# Editing a minibinder against a Rhodospirillales HEAT repeat protein

The binder covers a helical surface rich in alanine, where isoleucine, valine and leucine side chains form a nonpolar patch bordered by acidic residues, arginines and a histidine. This surface belongs to a HEAT repeat domain-containing protein from Rhodospirillales. All structures and binding effects described here are computed, and none has been measured.

Target sequence: MMARNNSLDSVEKARLLRGLAFRVHRKQPCPEALAEMLGEESRGGRHRIFSAALDLISEEGVLPALQAIDLIGDEAAAIMAAVLDANDHRLLSAALGRLADHIERTA

Starting binder: SNLNVVLSFIDAGFGEVPSPDDLTFENVSKMSFDEFIAELEKKSSPEEVEENRDILKNMYDKIKEQAEKQAQ

The predicted pose of the binder on its target:
Amino acid sequence: MMARNNSLDSVEKARLLRGLAFRVHRKQPCPEALAEMLGEESRGGRHRIFSAALDLISEEGVLPALQAIDLIGDEAAAIMAAVLDANDHRLLSAALGRLADHIERTA
Amino acid sequence: SNLNVVLSFIDAGFGEVPSPDDLTFENVSKMSFDEFIAELEKKSSPEEVEENRDILKNMYDKIKEQAEKQAQ
């Protein structure tokens, strides 16, 4: 794929969501987990896409960062906002995995 | 605590199941909260739904808010 593509394909989206779910399952705080994961991806050669999302984590929060890289749409984001508010790492990990499954199923 | 009812709703809310219970984002957006709770109790139990009432209410409110934005 061309290097100037501003979007991720469904396989990459699902991989990122499952990676985040794994880190959250291990009790890493979600903002930290996302920042580490996106930092690793940024060094992998798609700096512009992930650098903007990295800035959003600290400035706006996890959910805006996920939306900025199109990991989650508006309807799912409404549901995920409530999941994040619950502050329950097992629920959040499960929800991220279910979202990844959804993305793969609708590709 | 046991979040099974919440996870079942998340699956339906993401539109991942052709739902005979019609708990998709669109359908929940058209329900009252009491109707939403009644549908969830069919899939689980009144006790499990009551235990998770706060998160379910927040999910419902977020869905209604988002749906109102989309209708404008």

The binder has 72 residues, so every residue numbered 74 or higher belongs to the target. Binder helix 1 lays L7 against target L91 and A94, pairs D11 with R98, and sets F14 among A76, I79, R98, L99 and H102. Helix 4 runs along target A78 and A82, with K62 forming a salt bridge to D85. Each step edits the current lead, which is initially this starting design.

## Step 1: F25Y and Q66M

F25Y in helix 2 and Q66M in helix 4 come out far behind in the prediction. Residue 25 moves from target E75 to A78, while methionine keeps A78 but loses D74. Weaker engagement of this acidic edge may contribute, although the N58 hydrogen bond to D85 also disappears.

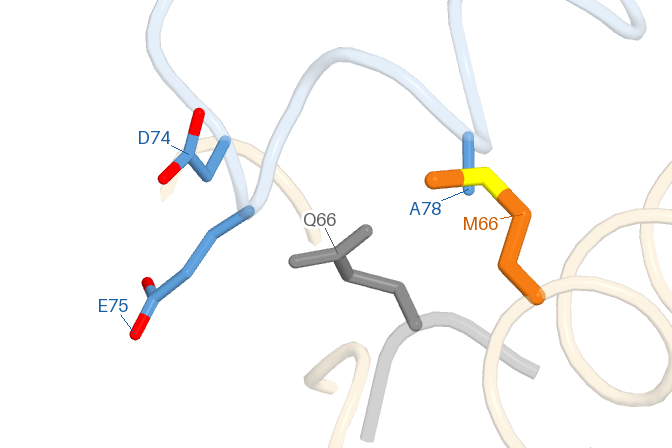
Q66M near target D74, E75 and A78, with the old side chain gray, the new one orange and target residues blue. Dashes in these pictures mark polar contacts in a single prediction; a bond that most other predictions lack is treated as absent in the text.

## Step 2: D11E and F25S

The predicted effect of D11E with F25S is strongly negative. The longer acid in helix 1 preserves the salt bridge to target R98, whereas serine gives up the ring's contact with E75. That points toward F25S, but the pair does not isolate it.

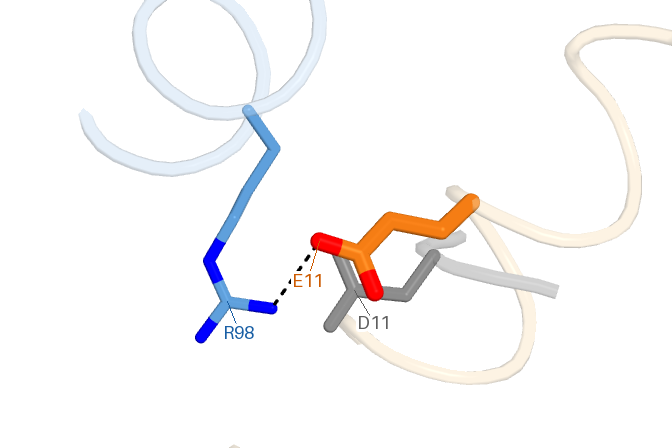
D11E beside target R98.

## Step 3: K62M and Q66K

K62M and Q66K, both in helix 4, are expected to reduce affinity sharply. The variant cannot be placed reliably on the target, so its contacts are unknown. Methionine lacks the charge that paired K62 with target D85, which is one plausible cause.

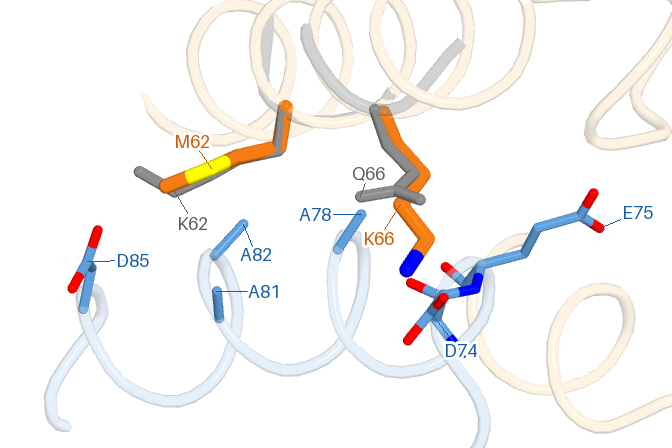
K62M and Q66K laid onto the earlier pose, with target D74, E75, A78 and D85.

## Step 4: L7S and N58K

With L7S and N58K, the design falls far behind in the prediction. Serine abandons leucine's packing against target L91 and A94 and only grazes R98. In helix 4, lysine trades the hydrogen bond to D85 for a marginal contact, so a nearby opposite charge does not guarantee a salt bridge.

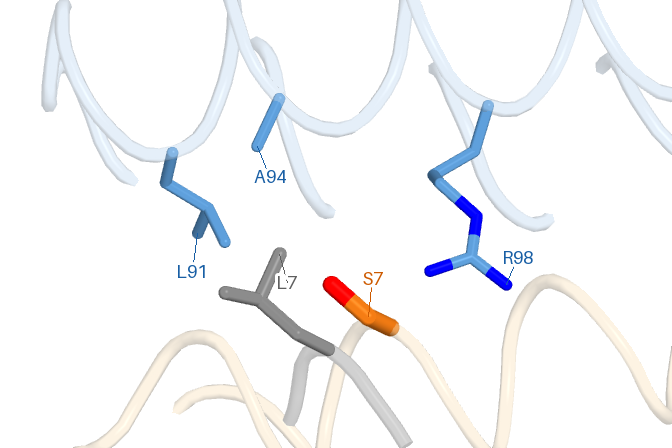
L7S with target L91, A94 and R98.

## Step 5: E16Y and F25K

E16Y with F25K has a large negative predicted effect. Loop residue E16 forms a salt bridge with target R105 and a hydrogen bond to the H102 backbone, while tyrosine finds no lasting partner. Lysine at 25 likewise fails to engage E75, despite its complementary charge.

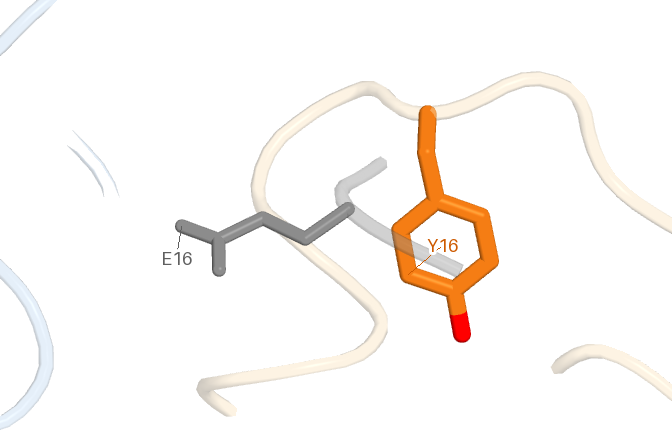
E16Y, with the old binder laid onto the new pose and no target residue close enough to draw.

## Step 6: E16I and K62V

Together, E16I and K62V are expected to reduce affinity greatly. Isoleucine lets go of target H102 and R105, and valine rests against A81 and A82 but cannot pair with D85. Both edits remove salt bridges, and the nonpolar replacements apparently offer little in return.

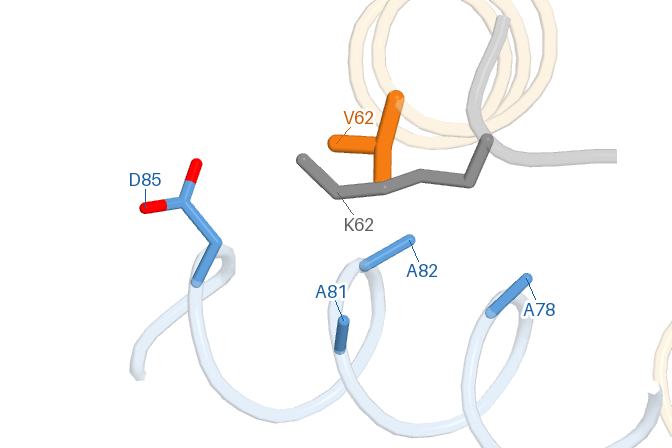
K62V facing target A78, A81, A82 and D85.

## Step 7: I10L and G13V

I10L and G13V in helix 1 come out ahead in the prediction, and both enter the current lead. Residue 10 switches from target V83 to A95. Valine packs against I79, which glycine only brushes. Covering that hydrophobic side chain plausibly outweighs the packing lost at binder L3 and E16, though neither edit can be credited alone.

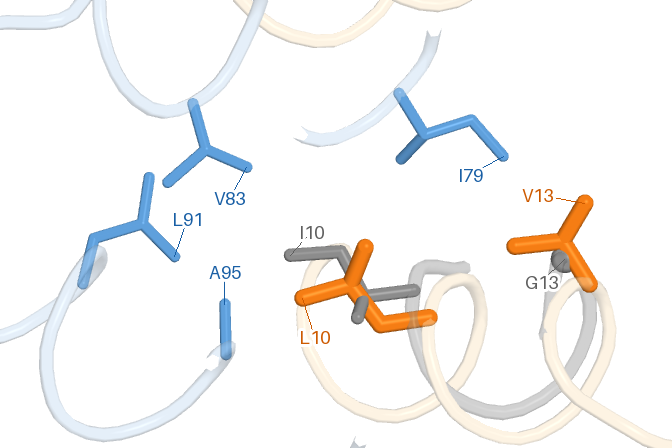
I10L and G13V with target I79, V83, L91 and A95.

## Step 8: F25Y and Q66R

For F25Y with Q66R, the predicted effect is negative. Tyrosine stays on target E75, and arginine leaves A78 to lie against D74 and E75 without forming a salt bridge. Binder Q70 also loses its hydrogen bond to E75, so the added charge seems to buy little.

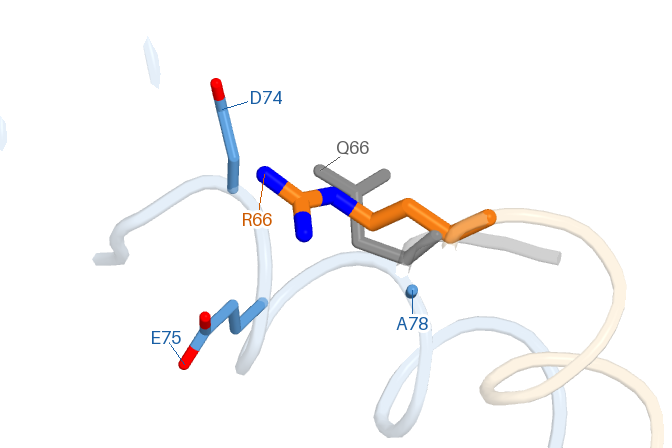
Q66R near target D74, E75 and A78.

## Step 9: M59S and Q66G

M59S and Q66G put the design far behind in the prediction. Serine only skims the surface around target A82 where methionine rests, and glycine loses D74 and A78. The pose shifts, and binder F14 loses its backbone hydrogen bond to H102. Smaller side chains probably undermine the seating of helix 4, which glycine may also destabilize.

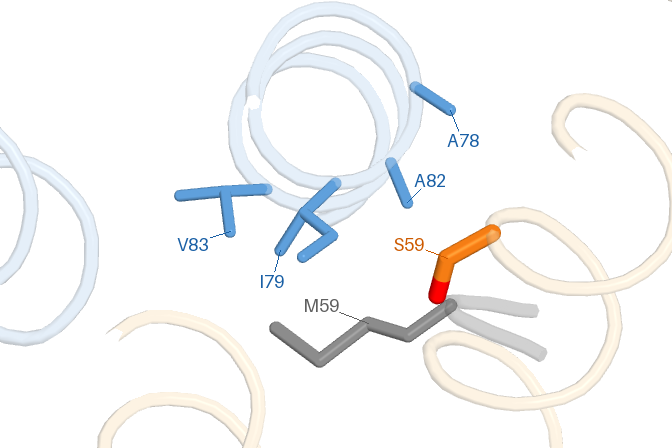
M59S over target A78, I79, A82 and V83.

## Step 10: F25N and M59L

The combination of F25N and M59L is expected to reduce affinity substantially. Asparagine exchanges packing against target E75 for a hydrogen bond to its backbone, while residue 59 moves from A82 to A78 and I79. Binder F14 loses its R98 contact and H102 hydrogen bond, suggesting a disturbance across the interface.

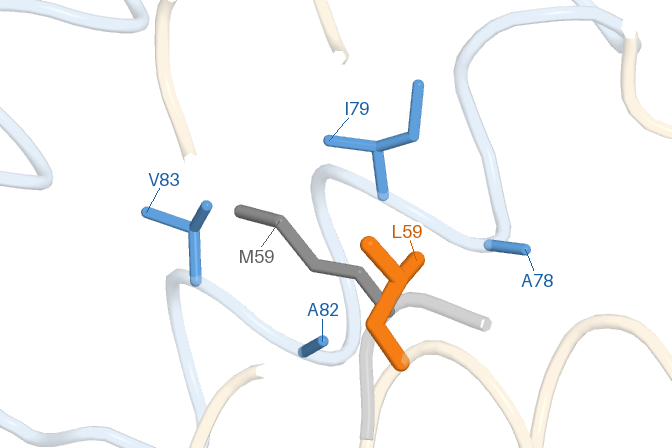
M59L with target A78, I79, A82 and V83.

## Step 11: D11Q and K62L

D11Q plus K62L has a strongly negative predicted effect. No dependable pose emerges from which to read contacts. The edits remove the charges that pair with target R98 and D85, so those salt bridges may help orient the binder.

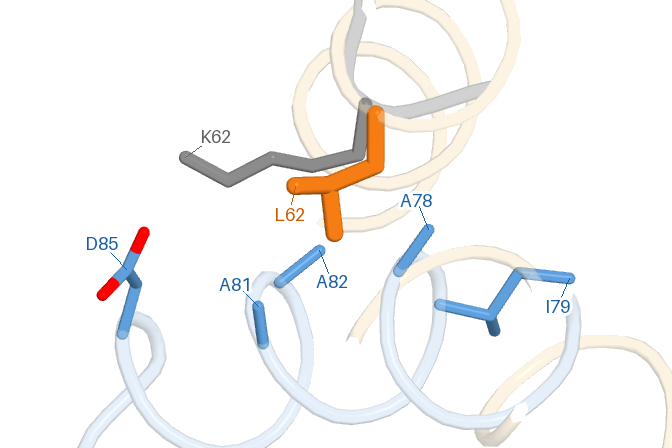
K62L laid onto the earlier pose, near target A78, A81, A82 and D85.

## Step 12: L10I and N58S

L10I and N58S are expected to enhance affinity, and both are carried into the current lead. The restored isoleucine leaves target A95 for I79, where binder F9 and M59 now also pack. Serine gives up the hydrogen bond to D85 and scarcely reaches A82. Better enclosure of I79 may explain the gain, but each edit's share is unresolved.

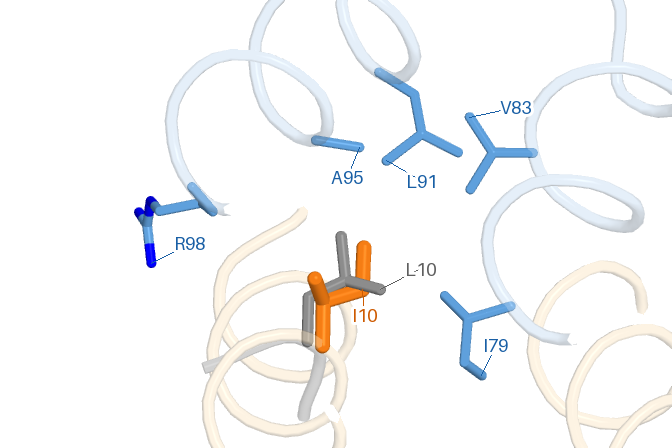
L10I among target I79, V83, L91, A95 and R98.

## Step 13: L3H and F14L

L3H with F14L comes out about level in the prediction, leaving the current lead unchanged. Histidine in the N-terminal loop keeps target L91 and adds a hydrogen bond to D88. Leucine loses A76 and R98 but retains L99, H102 and the backbone hydrogen bond. Gains and losses may cancel, or both may be small.

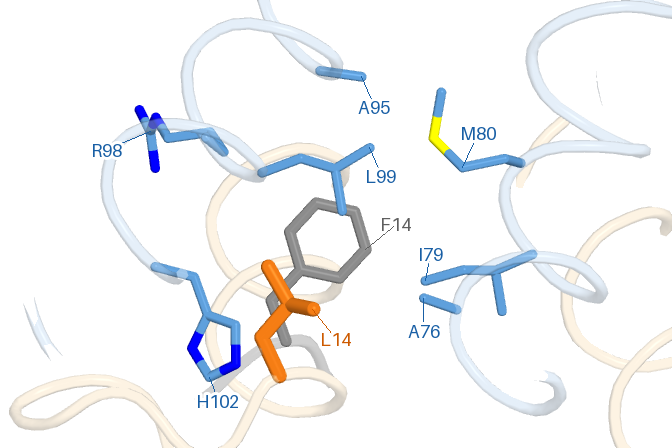
F14L with target A76, R98, L99 and H102.

## Step 14: F9Y and F14Y

The predicted effect of F9Y and F14Y is large and negative. Both helix 1 rings keep their target partners, so the local contacts do not explain it. Elsewhere, binder K62 loses its salt bridge to D85. Burying a hydroxyl without a partner could also be costly, though that is conjecture.

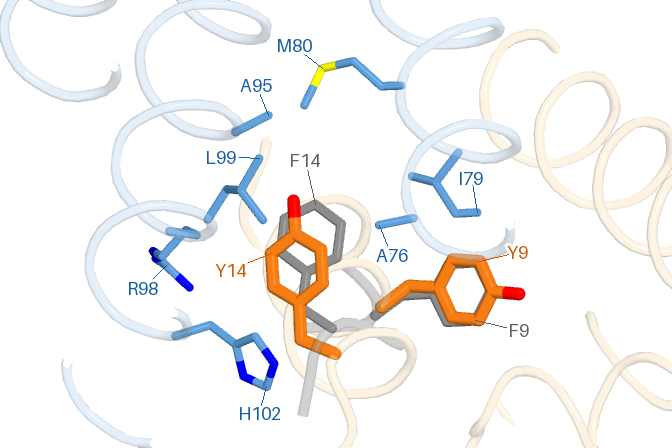
F14Y and F9Y near target A76, I79, R98, L99 and H102.

## Step 15: I10L and F14L

Pairing I10L with F14L leaves the design far behind in the prediction. L10 touches target I79 and A95, while L14 again loses A76 and R98. This time the backbone hydrogen bond to H102 goes too, and binder I55, I63 and Q66 shed contacts. Since each edit is tolerated in an earlier step, the combination looks responsible.

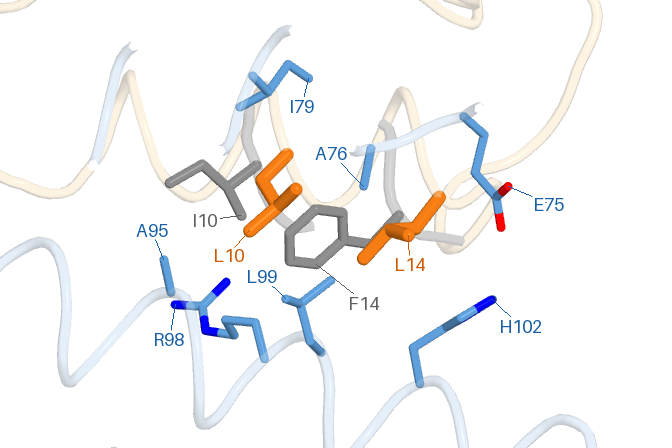
F14L and I10L with target A76, I79, A95, L99 and H102.

## Step 16: F14L and Y60N

F14L and Y60N are expected to leave affinity about the same, and neither is kept. L14 holds target L99 and H102, including the backbone hydrogen bond, and binder I10 gains A95. Position 60 in helix 4 has no persistent target contact with either side chain, which may explain its tolerance.

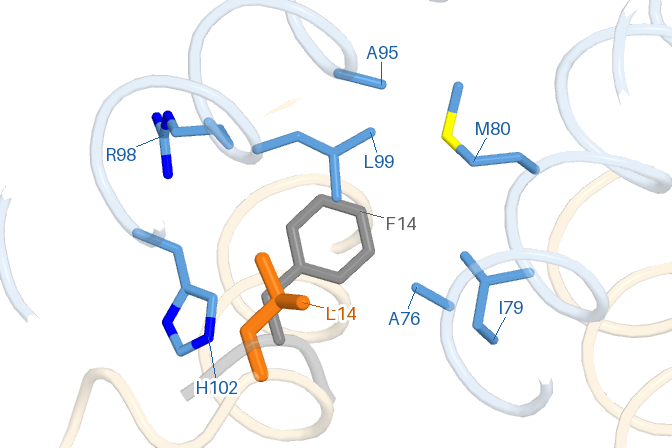
F14L beside target A76, A95, L99 and H102.

## Step 17: S1Q and V6F

For S1Q with V6F, the predicted effect is sharply negative. The terminal residue loses a faint contact with target R90, while phenylalanine in helix 1 gains firmer contact with L91 than valine has. These changes do not account for so large a drop.

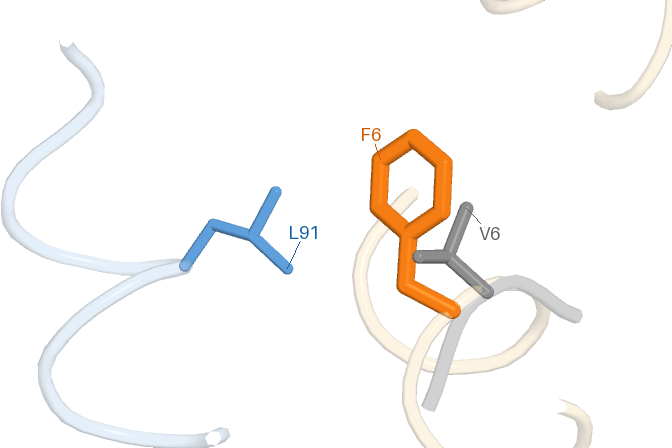
V6F next to target L91.

## Step 18: I10L and G15E

I10L with G15E has a roughly neutral predicted effect, so the current lead stands. Leucine reaches target A95 as well as I79, and glutamate in the loop forms a salt bridge to R105. Binder I63 loses I79, however, and an exposed ion pair may add little because water competes for both charges.

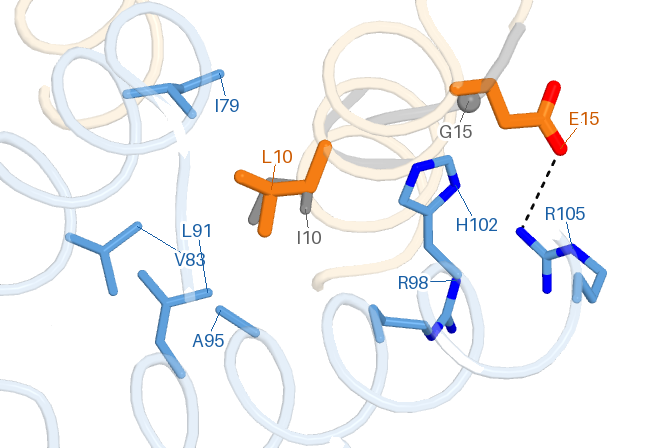
I10L and G15E with target I79, A95, H102 and R105.

## The final design

The best design is the one from step 12, which comes out far ahead of the start in the prediction. Because position 10 returns to isoleucine, it differs only by G13V and N58S.

Final binder: SNLNVVLSFIDAVFGEVPSPDDLTFENVSKMSFDEFIAELEKKSSPEEVEENRDILKSMYDKIKEQAEKQAQ

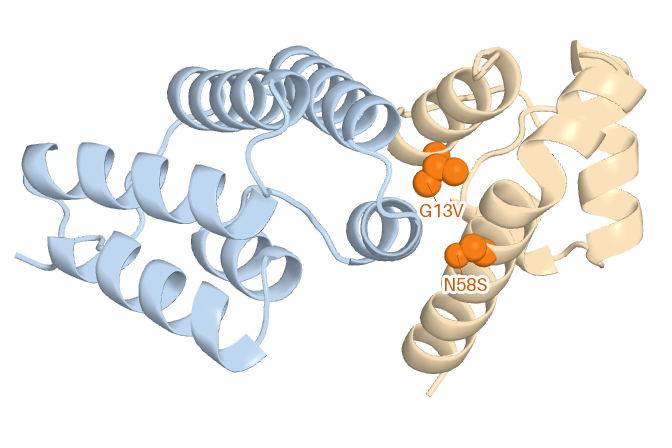
The final complex, with the target pale blue, the binder pale orange and the side chains changed by G13V and N58S as orange spheres.

## What this target wants from a binder

The predictions favor hydrophobic cover around target I79, supplied by binder F9, I10, V13, M59 and I63. Nonpolar L3, L7 and I55 extend that cover toward L91 and A94. Position 14 suits phenylalanine against L99 and H102, and leucine is tolerated in the variants that preserve its backbone hydrogen bond.

At the borders, the predictions favor an acid at binder position 11 for target R98 and lysine at 62 for D85. Every variant that replaces K62 falls far behind. A small serine serves at 58, and extra polar contacts to D88 or R105 bring no net gain in the pairs tried.

The predictions also favor keeping F25 against target E75 and Q66 against A78. They argue against shrinking L7 or M59, placing tyrosines at both 9 and 14, combining leucines at 10 and 14, or pairing S1Q with V6F. Since the edits all come in pairs, preferences at individual positions remain inferences.